# Designing a minibinder for a MIP18 family-like domain

This site on a MIP18 family-like domain-containing protein poses a mixed chemical problem. Hydrophobic side chains lie beside an acidic loop and the exposed backbone of the C-terminal tail, so a binder must cover greasy surface without stranding polar groups.

Target sequence: MDTSEIEAEVIEVLRTCYDPEIPVNIYDLGLIYEVKVEPSGLARVVMTLTSPHCPAAAELPAGVEMKVRCVPGVADAQVEVVWDPPWDPSKLSEAAKLQLGFL

Starting minibinder, 91 residues: GDEDDELVELVLRVVDLFRGRKLSRRQKRRMRRKMRNRRVRRRFVRFRRRTRRLKRREAARFARGDPSLYLLIAYRYQRRFVRYVWRNYIQ

Predicted starting complex, target first:
């Protein structure tokens, strides 16, 4: 598989990862800022969280890393949590906006 | 009108997304049929408008710029709205 195909599979896995408080996947919530798969098979995911104070905040990135590592073609996974830019509702996908009543 | 038909189709899509599972063709036809009645449609539009207003008011009052509280409030009002649609137009 080329890296673009692996990246697409990583995104599909991210759609199976859920926020601990809101049953909407983290990709549609707009929490994923970057997905890149290097030729080496390293998958890099840059993400944020809706609150730095949520006790589950430490567990979600670790769970993401584990699931991404299981994608065929991924040799290793790195998940980086960033706080800049801060998340805001404009980052919600159209589907998430409908699902949560913003449309 | 065309705007009313668009609203019904939007709401059917909202229910699909909220449930994570598509409604059957029979269920969608049932809702569409009920919405052809002018009195039924007015009651529905009023309820949706009120629910959205209450959501905005509660978010402004209690979320106070906290994104996770904002999402939680939005989720709770949408759940209430979807339950109303299910009970009155789908089931």
């Amino acid at each position: 598989m080329d890296t673009s195909e692996i990246e697409a599979e990583v995104i599909e896995v991210l759609r199976t990862c859920y926020d601990p408080e809101i049953p909407v996947n983290i990709y549609d919530l707009g929490l994923i800022y970057e997905v890149k798969v290097e030729p080496s098979g390293l998958a890099r995911v840059v993400m944020t969280l809706t609150s730095p104070h949520c006790p589950a905040a430490a567990e979600l990135p670790a769970g993401v890393e584990m699931k991404v590592r299981c994608v065929p073609g991924v040799a290793d996974a790195q998940v980086e949590v960033v706080w800049d830019p801060p998340w805001d509702p404009s980052k919600l996908s159209e589907a998430a906006k409908l699902q949560l009543g913003f449309l | 009108g065309d705007e009313d038909d668009e609203l019904v189709e939007l709401v059917l899509r909202v229910v699909d997304l909220f449930r994570g599972r598509k409604l059957s063709r029979r269920q969608k036809r049932r809702m569409r049929r009920k919405m052809r009645n002018r009195r039924v449609r007015r009651r529905f539009v009023r309820f949706r408008r009120r629910t959205r207003r209450l959501k905005r008011r509660e978010a402004a009052r209690f979320a106070r710029g906290d994104p996770s509280l904002y999402l939680l409030i939005a989720y709770r009002y949408q759940r209430r709205f979807v339950r109303y649609v299910w009970r009155n137009y789908i089931q």

All structures and binding changes here are computational predictions, not observations. Each mutant is compared with the parent, the best design so far, and a substitution is carried forward only where stated.

## Leu10 to Tyr

The Leu10 to Tyr form of the binder is predicted to grip the target about as tightly as the parent. In helix 1, tyrosine keeps leucine's contact with target Leu98, and also touches Leu103 and hydrogen-bonds to its backbone. Binder Leu17 loses its hold on target Gln99, which may offset the gains.

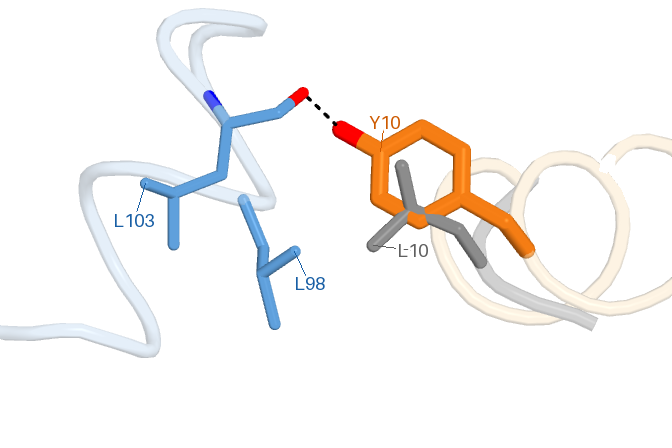
Leu10 to Tyr, with the old side chain gray, the new one orange, and target Leu98 and Leu103 blue. In every panel, a dashed line is a polar contact in that particular model; the text goes by what most predictions agree on, which may be fewer bonds.

## Gln78 to Phe

Carrying Gln78 to Phe, the modelled complex appears far less stable than the parent's. This helix 4 glutamine hydrogen-bonds to the backbone of target Leu98 and Gln99 and rests against Gln99 and Leu100. The mutant cannot be placed reliably, plausibly because the bulky ring cannot supply those bonds.

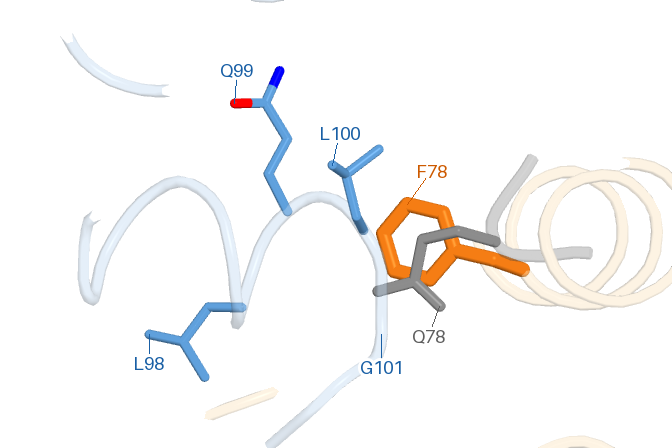
Gln78 to Phe, overlaid on the parent's pose beside target Leu98 through Gly101.

## Arg52 to Pro

All told, the Arg52 to Pro mutant is expected to bind far more weakly. From helix 3, arginine hydrogen-bonds to the backbone of target Gly101 and Leu103. Proline, which yields no dependable binding arrangement, removes those donors and may also distort the helix.

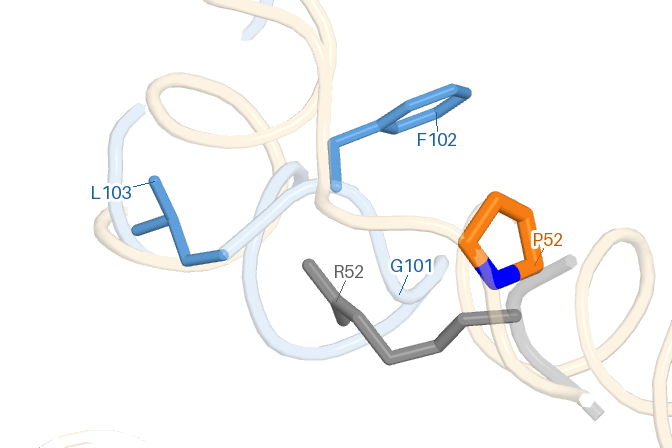
Arg52 to Pro near target Gly101, Phe102 and Leu103.

## Ser68 to His

For Ser68 to His, the computed call is better binding. In helix 4, serine touches only target Thr50, whereas histidine hydrogen-bonds to Glu21 and Thr50 and lies against both, as well as Ser51. A larger polar ring seems to suit these polar loops, even though binder Tyr75 loses contact with target Ile22. This mutant becomes the parent.

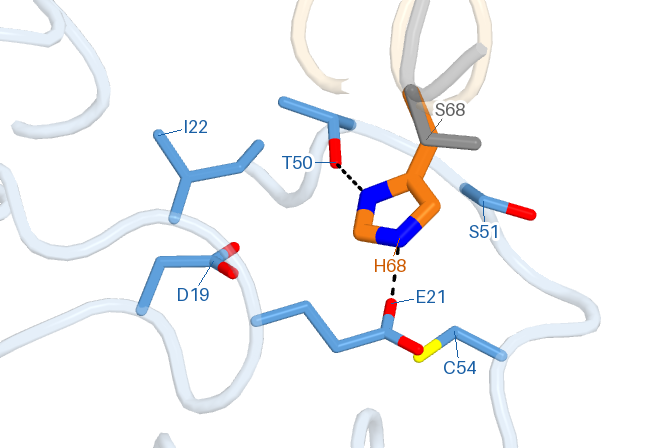
Ser68 to His among target Glu21, Thr50 and Ser51.

## Gln78 to Lys

Gln78 to Lys is predicted to render the binder far less potent at binding. No trustworthy pose emerges to show what replaces glutamine's bonds to the backbone of target Leu98 and Gln99. Lysine can also donate hydrogen bonds, so the shape or neutrality of the amide probably matters.

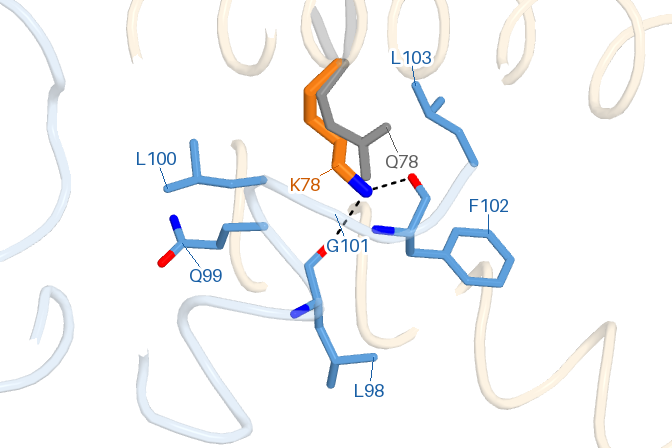
Gln78 to Lys alongside target Leu98 through Leu103.

## Tyr70 to Val

For Tyr70 to Val, the predicted outcome is essentially unchanged affinity. The helix 4 tyrosine meets target Pro89 and Phe102, while valine reaches only Phe102. The ring and its Pro89 contact therefore look dispensable.

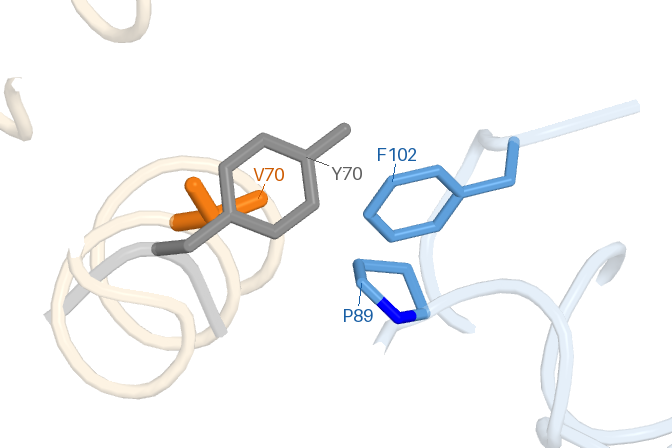
Tyr70 to Val with target Pro89 and Phe102.

## Leu71 to Tyr

The Leu71 to Tyr form is computed to grip the target far less tightly. Leucine projects from helix 4 against target Ile22 and Trp87. The mutant's placement is uncertain, but a larger ring with a polar hydroxyl may fit this hydrophobic patch poorly.

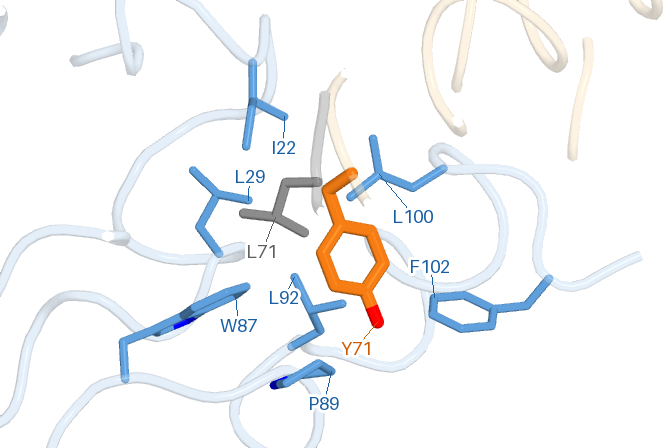
Leu71 to Tyr amid target Ile22, Trp87 and Leu92.

## Arg48 to Trp

With Arg48 to Trp, the predicted complex appears less stable. The helix 3 arginine hydrogen-bonds to the backbone of Leu103, the target's last residue, whereas tryptophan finds no lasting contact. Binder Arg52 also loses its bond to target Gly101. A flexible, positive donor probably suits the chain end better.

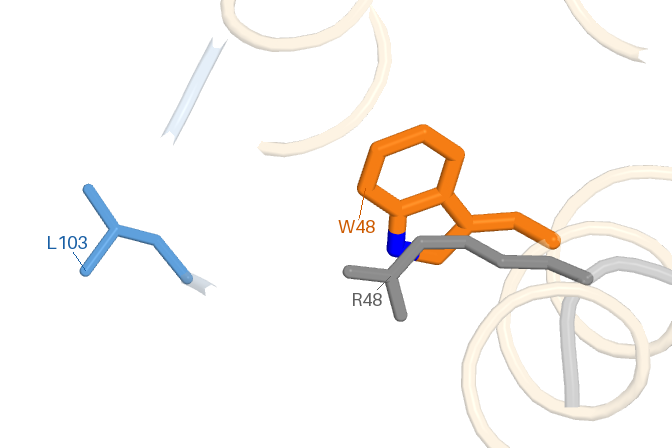
Arg48 to Trp near target Leu103.

## Lys55 to Leu

Overall, the Lys55 to Leu mutant is predicted to bind more weakly. Lysine, in helix 3, donates a hydrogen bond to the backbone of target Gly101. Leucine cannot, and makes no consistent contact in exchange. A new contact between binder Leu71 and target Phe102 apparently does not compensate.

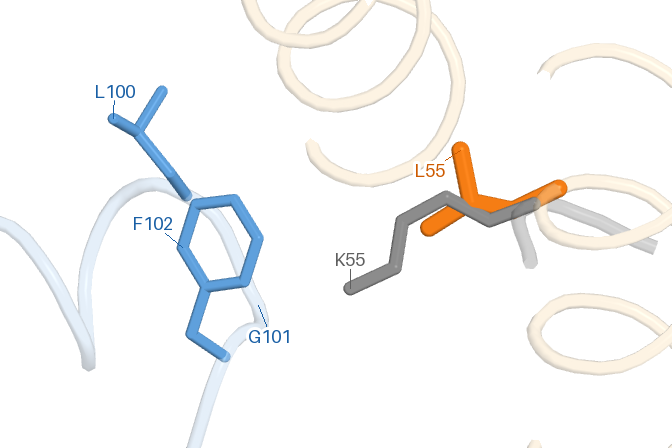
Lys55 to Leu beside target Leu100, Gly101 and Phe102.

## Leu10 to Glu

For Leu10 to Glu, the computed call is worse binding. Glutamate still touches target Leu98, but binder Arg52 loses its bond to target Gly101. Since tyrosine is tolerated here, the likely cost is placing a charge against a hydrophobic side chain.

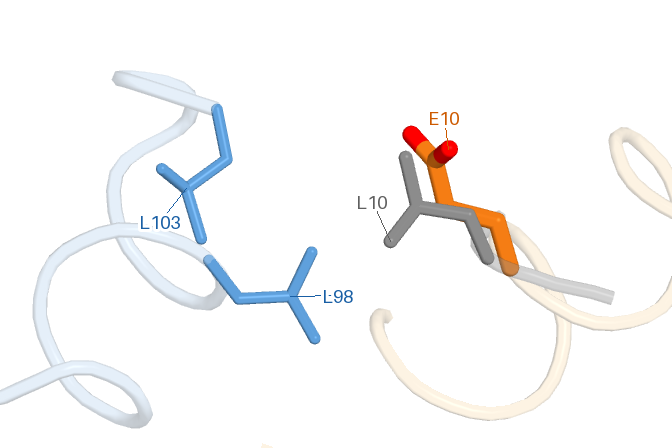
Leu10 to Glu with target Leu98 and Leu103.

## Lys55 to Met

Lys55 to Met leaves predicted binding potency about the same. The bond to target Gly101 disappears and binder Leu71 gains target Phe102, just as with leucine. Methionine itself also grazes Phe102, though so faint a contact hardly explains the difference.

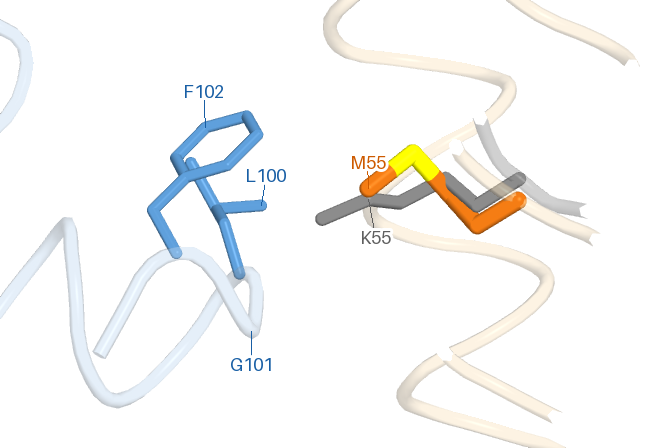
Lys55 to Met near target Leu100, Gly101 and Phe102.

## His68 to Asn

For His68 to Asn, the predicted outcome is a large loss of affinity. Asparagine retains hydrogen bonds to target Glu21 and Thr50 but gives up the ring's packing against them and Ser51. Histidine's advantage thus seems to depend on filling space as well as bonding.

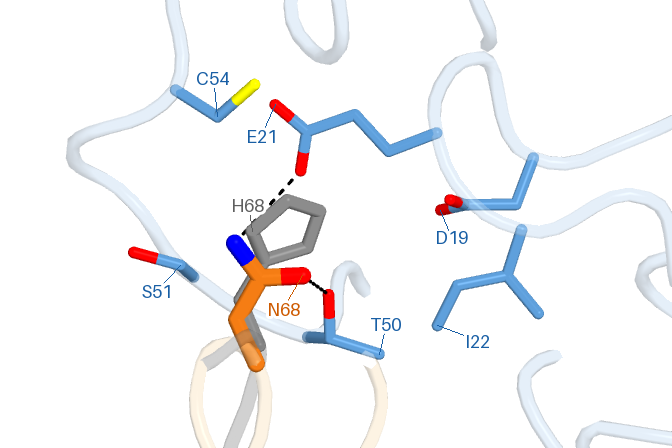
His68 to Asn among target Glu21, Thr50 and Ser51.

## Val14 to Trp

The Val14 to Trp form is expected to grip the target far less tightly. Both side chains meet target Leu98 from helix 1, but binder Arg52 and Gln78 lose their bonds to the backbone of target Gly101 and Leu98, respectively. The large indole may wedge the partners apart.

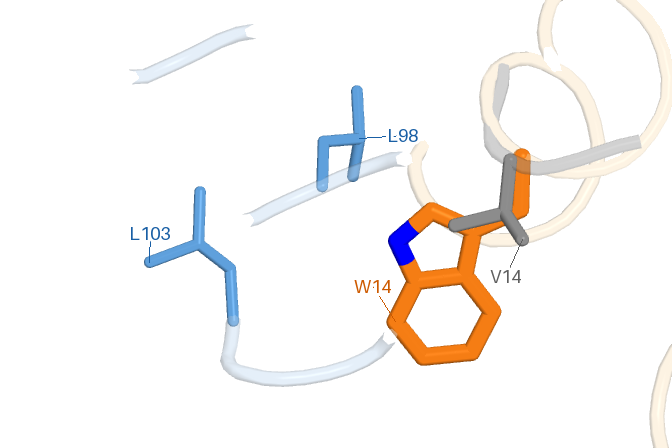
Val14 to Trp beside target Leu98 and Leu103.

## Tyr75 to Arg

Carrying Tyr75 to Arg, the modelled complex appears less stable. Either residue reaches from helix 4 to target Pro23 and Leu100, so the contacts do not explain the loss. An aromatic ring may simply cover these nonpolar residues better than a charged chain.

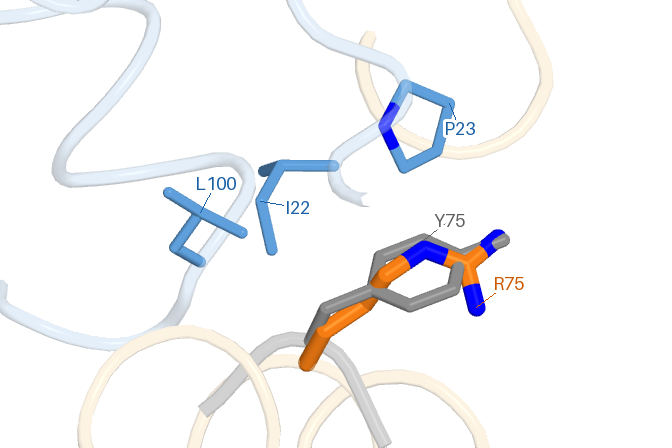
Tyr75 to Arg with target Ile22, Pro23 and Leu100.

## Val14 to Ala

All told, the Val14 to Ala mutant is predicted to bind more strongly. Alanine keeps the contact with target Leu98, and binder Leu10 now reaches target Leu103, suggesting that less bulk lets helix 1 settle closer. Binder Gln78 loses its bond to target Leu98, as with tryptophan, so that bond seems expendable. This mutant becomes the parent.

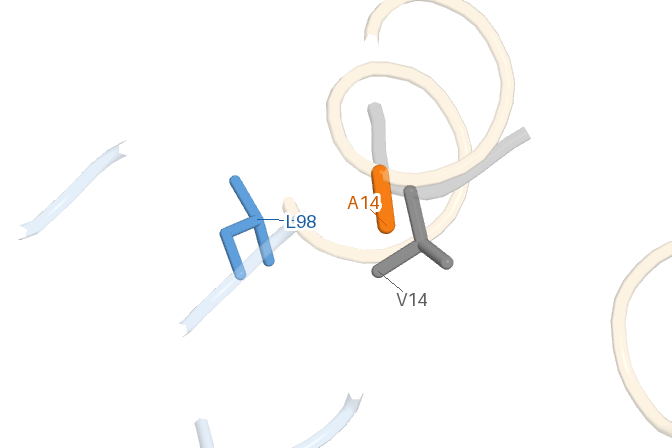
Val14 to Ala beside target Leu98.

## Lys55 to Trp

For Lys55 to Trp, the computed call is no real difference. In this parent, lysine both bonds to target Gly101 and touches Phe102, and tryptophan keeps only the latter contact. Taken with leucine and methionine, this hints that the bond can be spared if the replacement reaches Phe102.

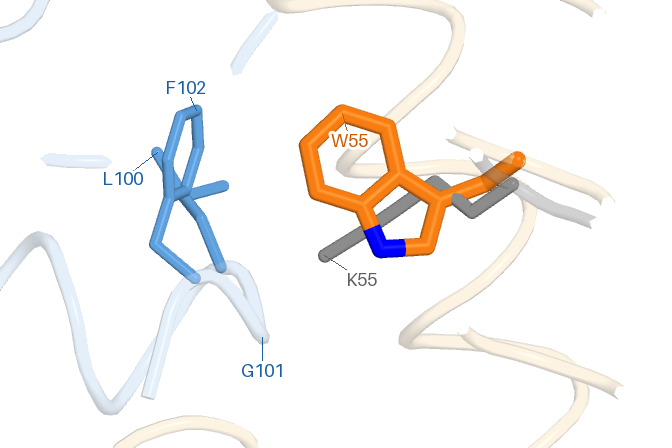
Lys55 to Trp alongside target Leu100, Gly101 and Phe102.

## Leu72 to Val

Leu72 to Val is predicted to make the binder neither clearly more nor less potent. The helix 4 leucine only brushes target Glu21 and Ile22. Valine sits against Ile22, but binder Leu10 loses target Leu103, perhaps an even trade.

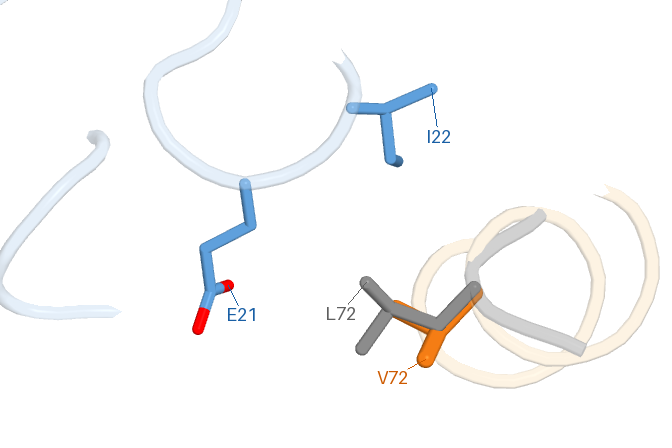
Leu72 to Val near target Glu21 and Ile22.

## Gly20 to Lys

For Gly20 to Lys, the predicted outcome is little change in affinity. This loop glycine has no persistent target contact, while lysine lies against target Tyr18 and hydrogen-bonds to the backbone of Pro23. Ordering a flexible side chain may cost as much as these contacts return.

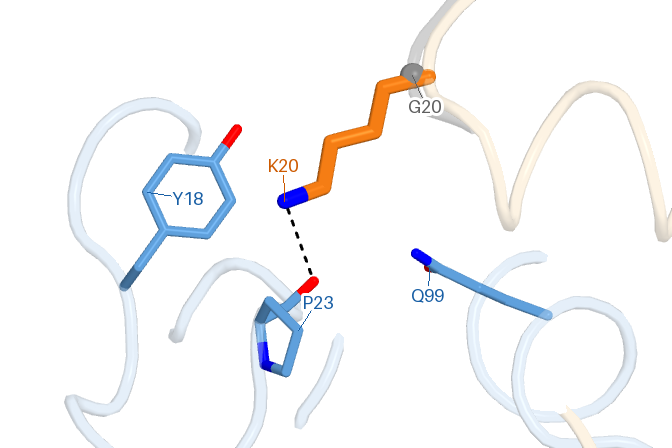
Gly20 to Lys with target Tyr18, Pro23 and Gln99.

## Ser68 to His with Val14 to Ala

The best design carries these two substitutions. It has a confidently modelled interface and is predicted to bind far better than the starting minibinder.

Final sequence: GDEDDELVELVLRAVDLFRGRKLSRRQKRRMRRKMRNRRVRRRFVRFRRRTRRLKRREAARFARGDPHLYLLIAYRYQRRFVRYVWRNYIQ

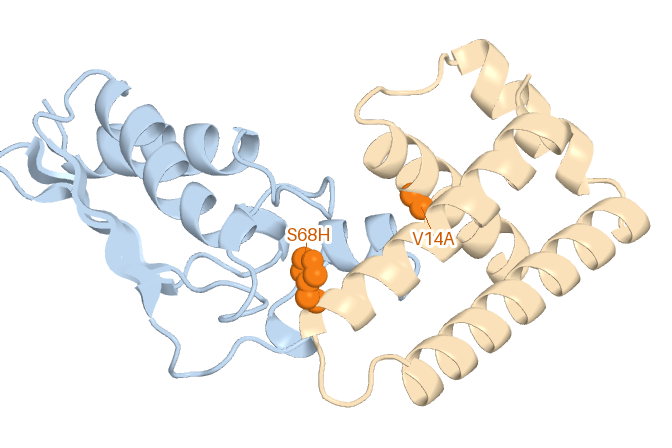
The final complex, with the target pale blue, the binder pale orange, and binder Ala14 and His68 as orange spheres.

## What this target wants

The predictions favor hydrogen-bond donors facing the backbone of the target's C-terminal stretch, namely binder Arg48, Arg52 and Gln78. Binder position 55 is more forgiving, accepting methionine or tryptophan, though leucine is disfavored. Beside target Glu21 and Thr50, they favor histidine at binder position 68, which both bonds and packs.

On the hydrophobic surface, they favor binder Leu71 against target Ile22 and Trp87, and binder Tyr75 against target Pro23 and Leu100. Target Leu98 is best met by a small residue at binder position 14 and an uncharged, largely hydrophobic one at 10. The substitutions to avoid, on these predictions, are extra bulk at 14 or 71, glutamate at 10, arginine at 75, a smaller polar residue at 68, and removal of the arginines at 48 and 52 or the amide at 78.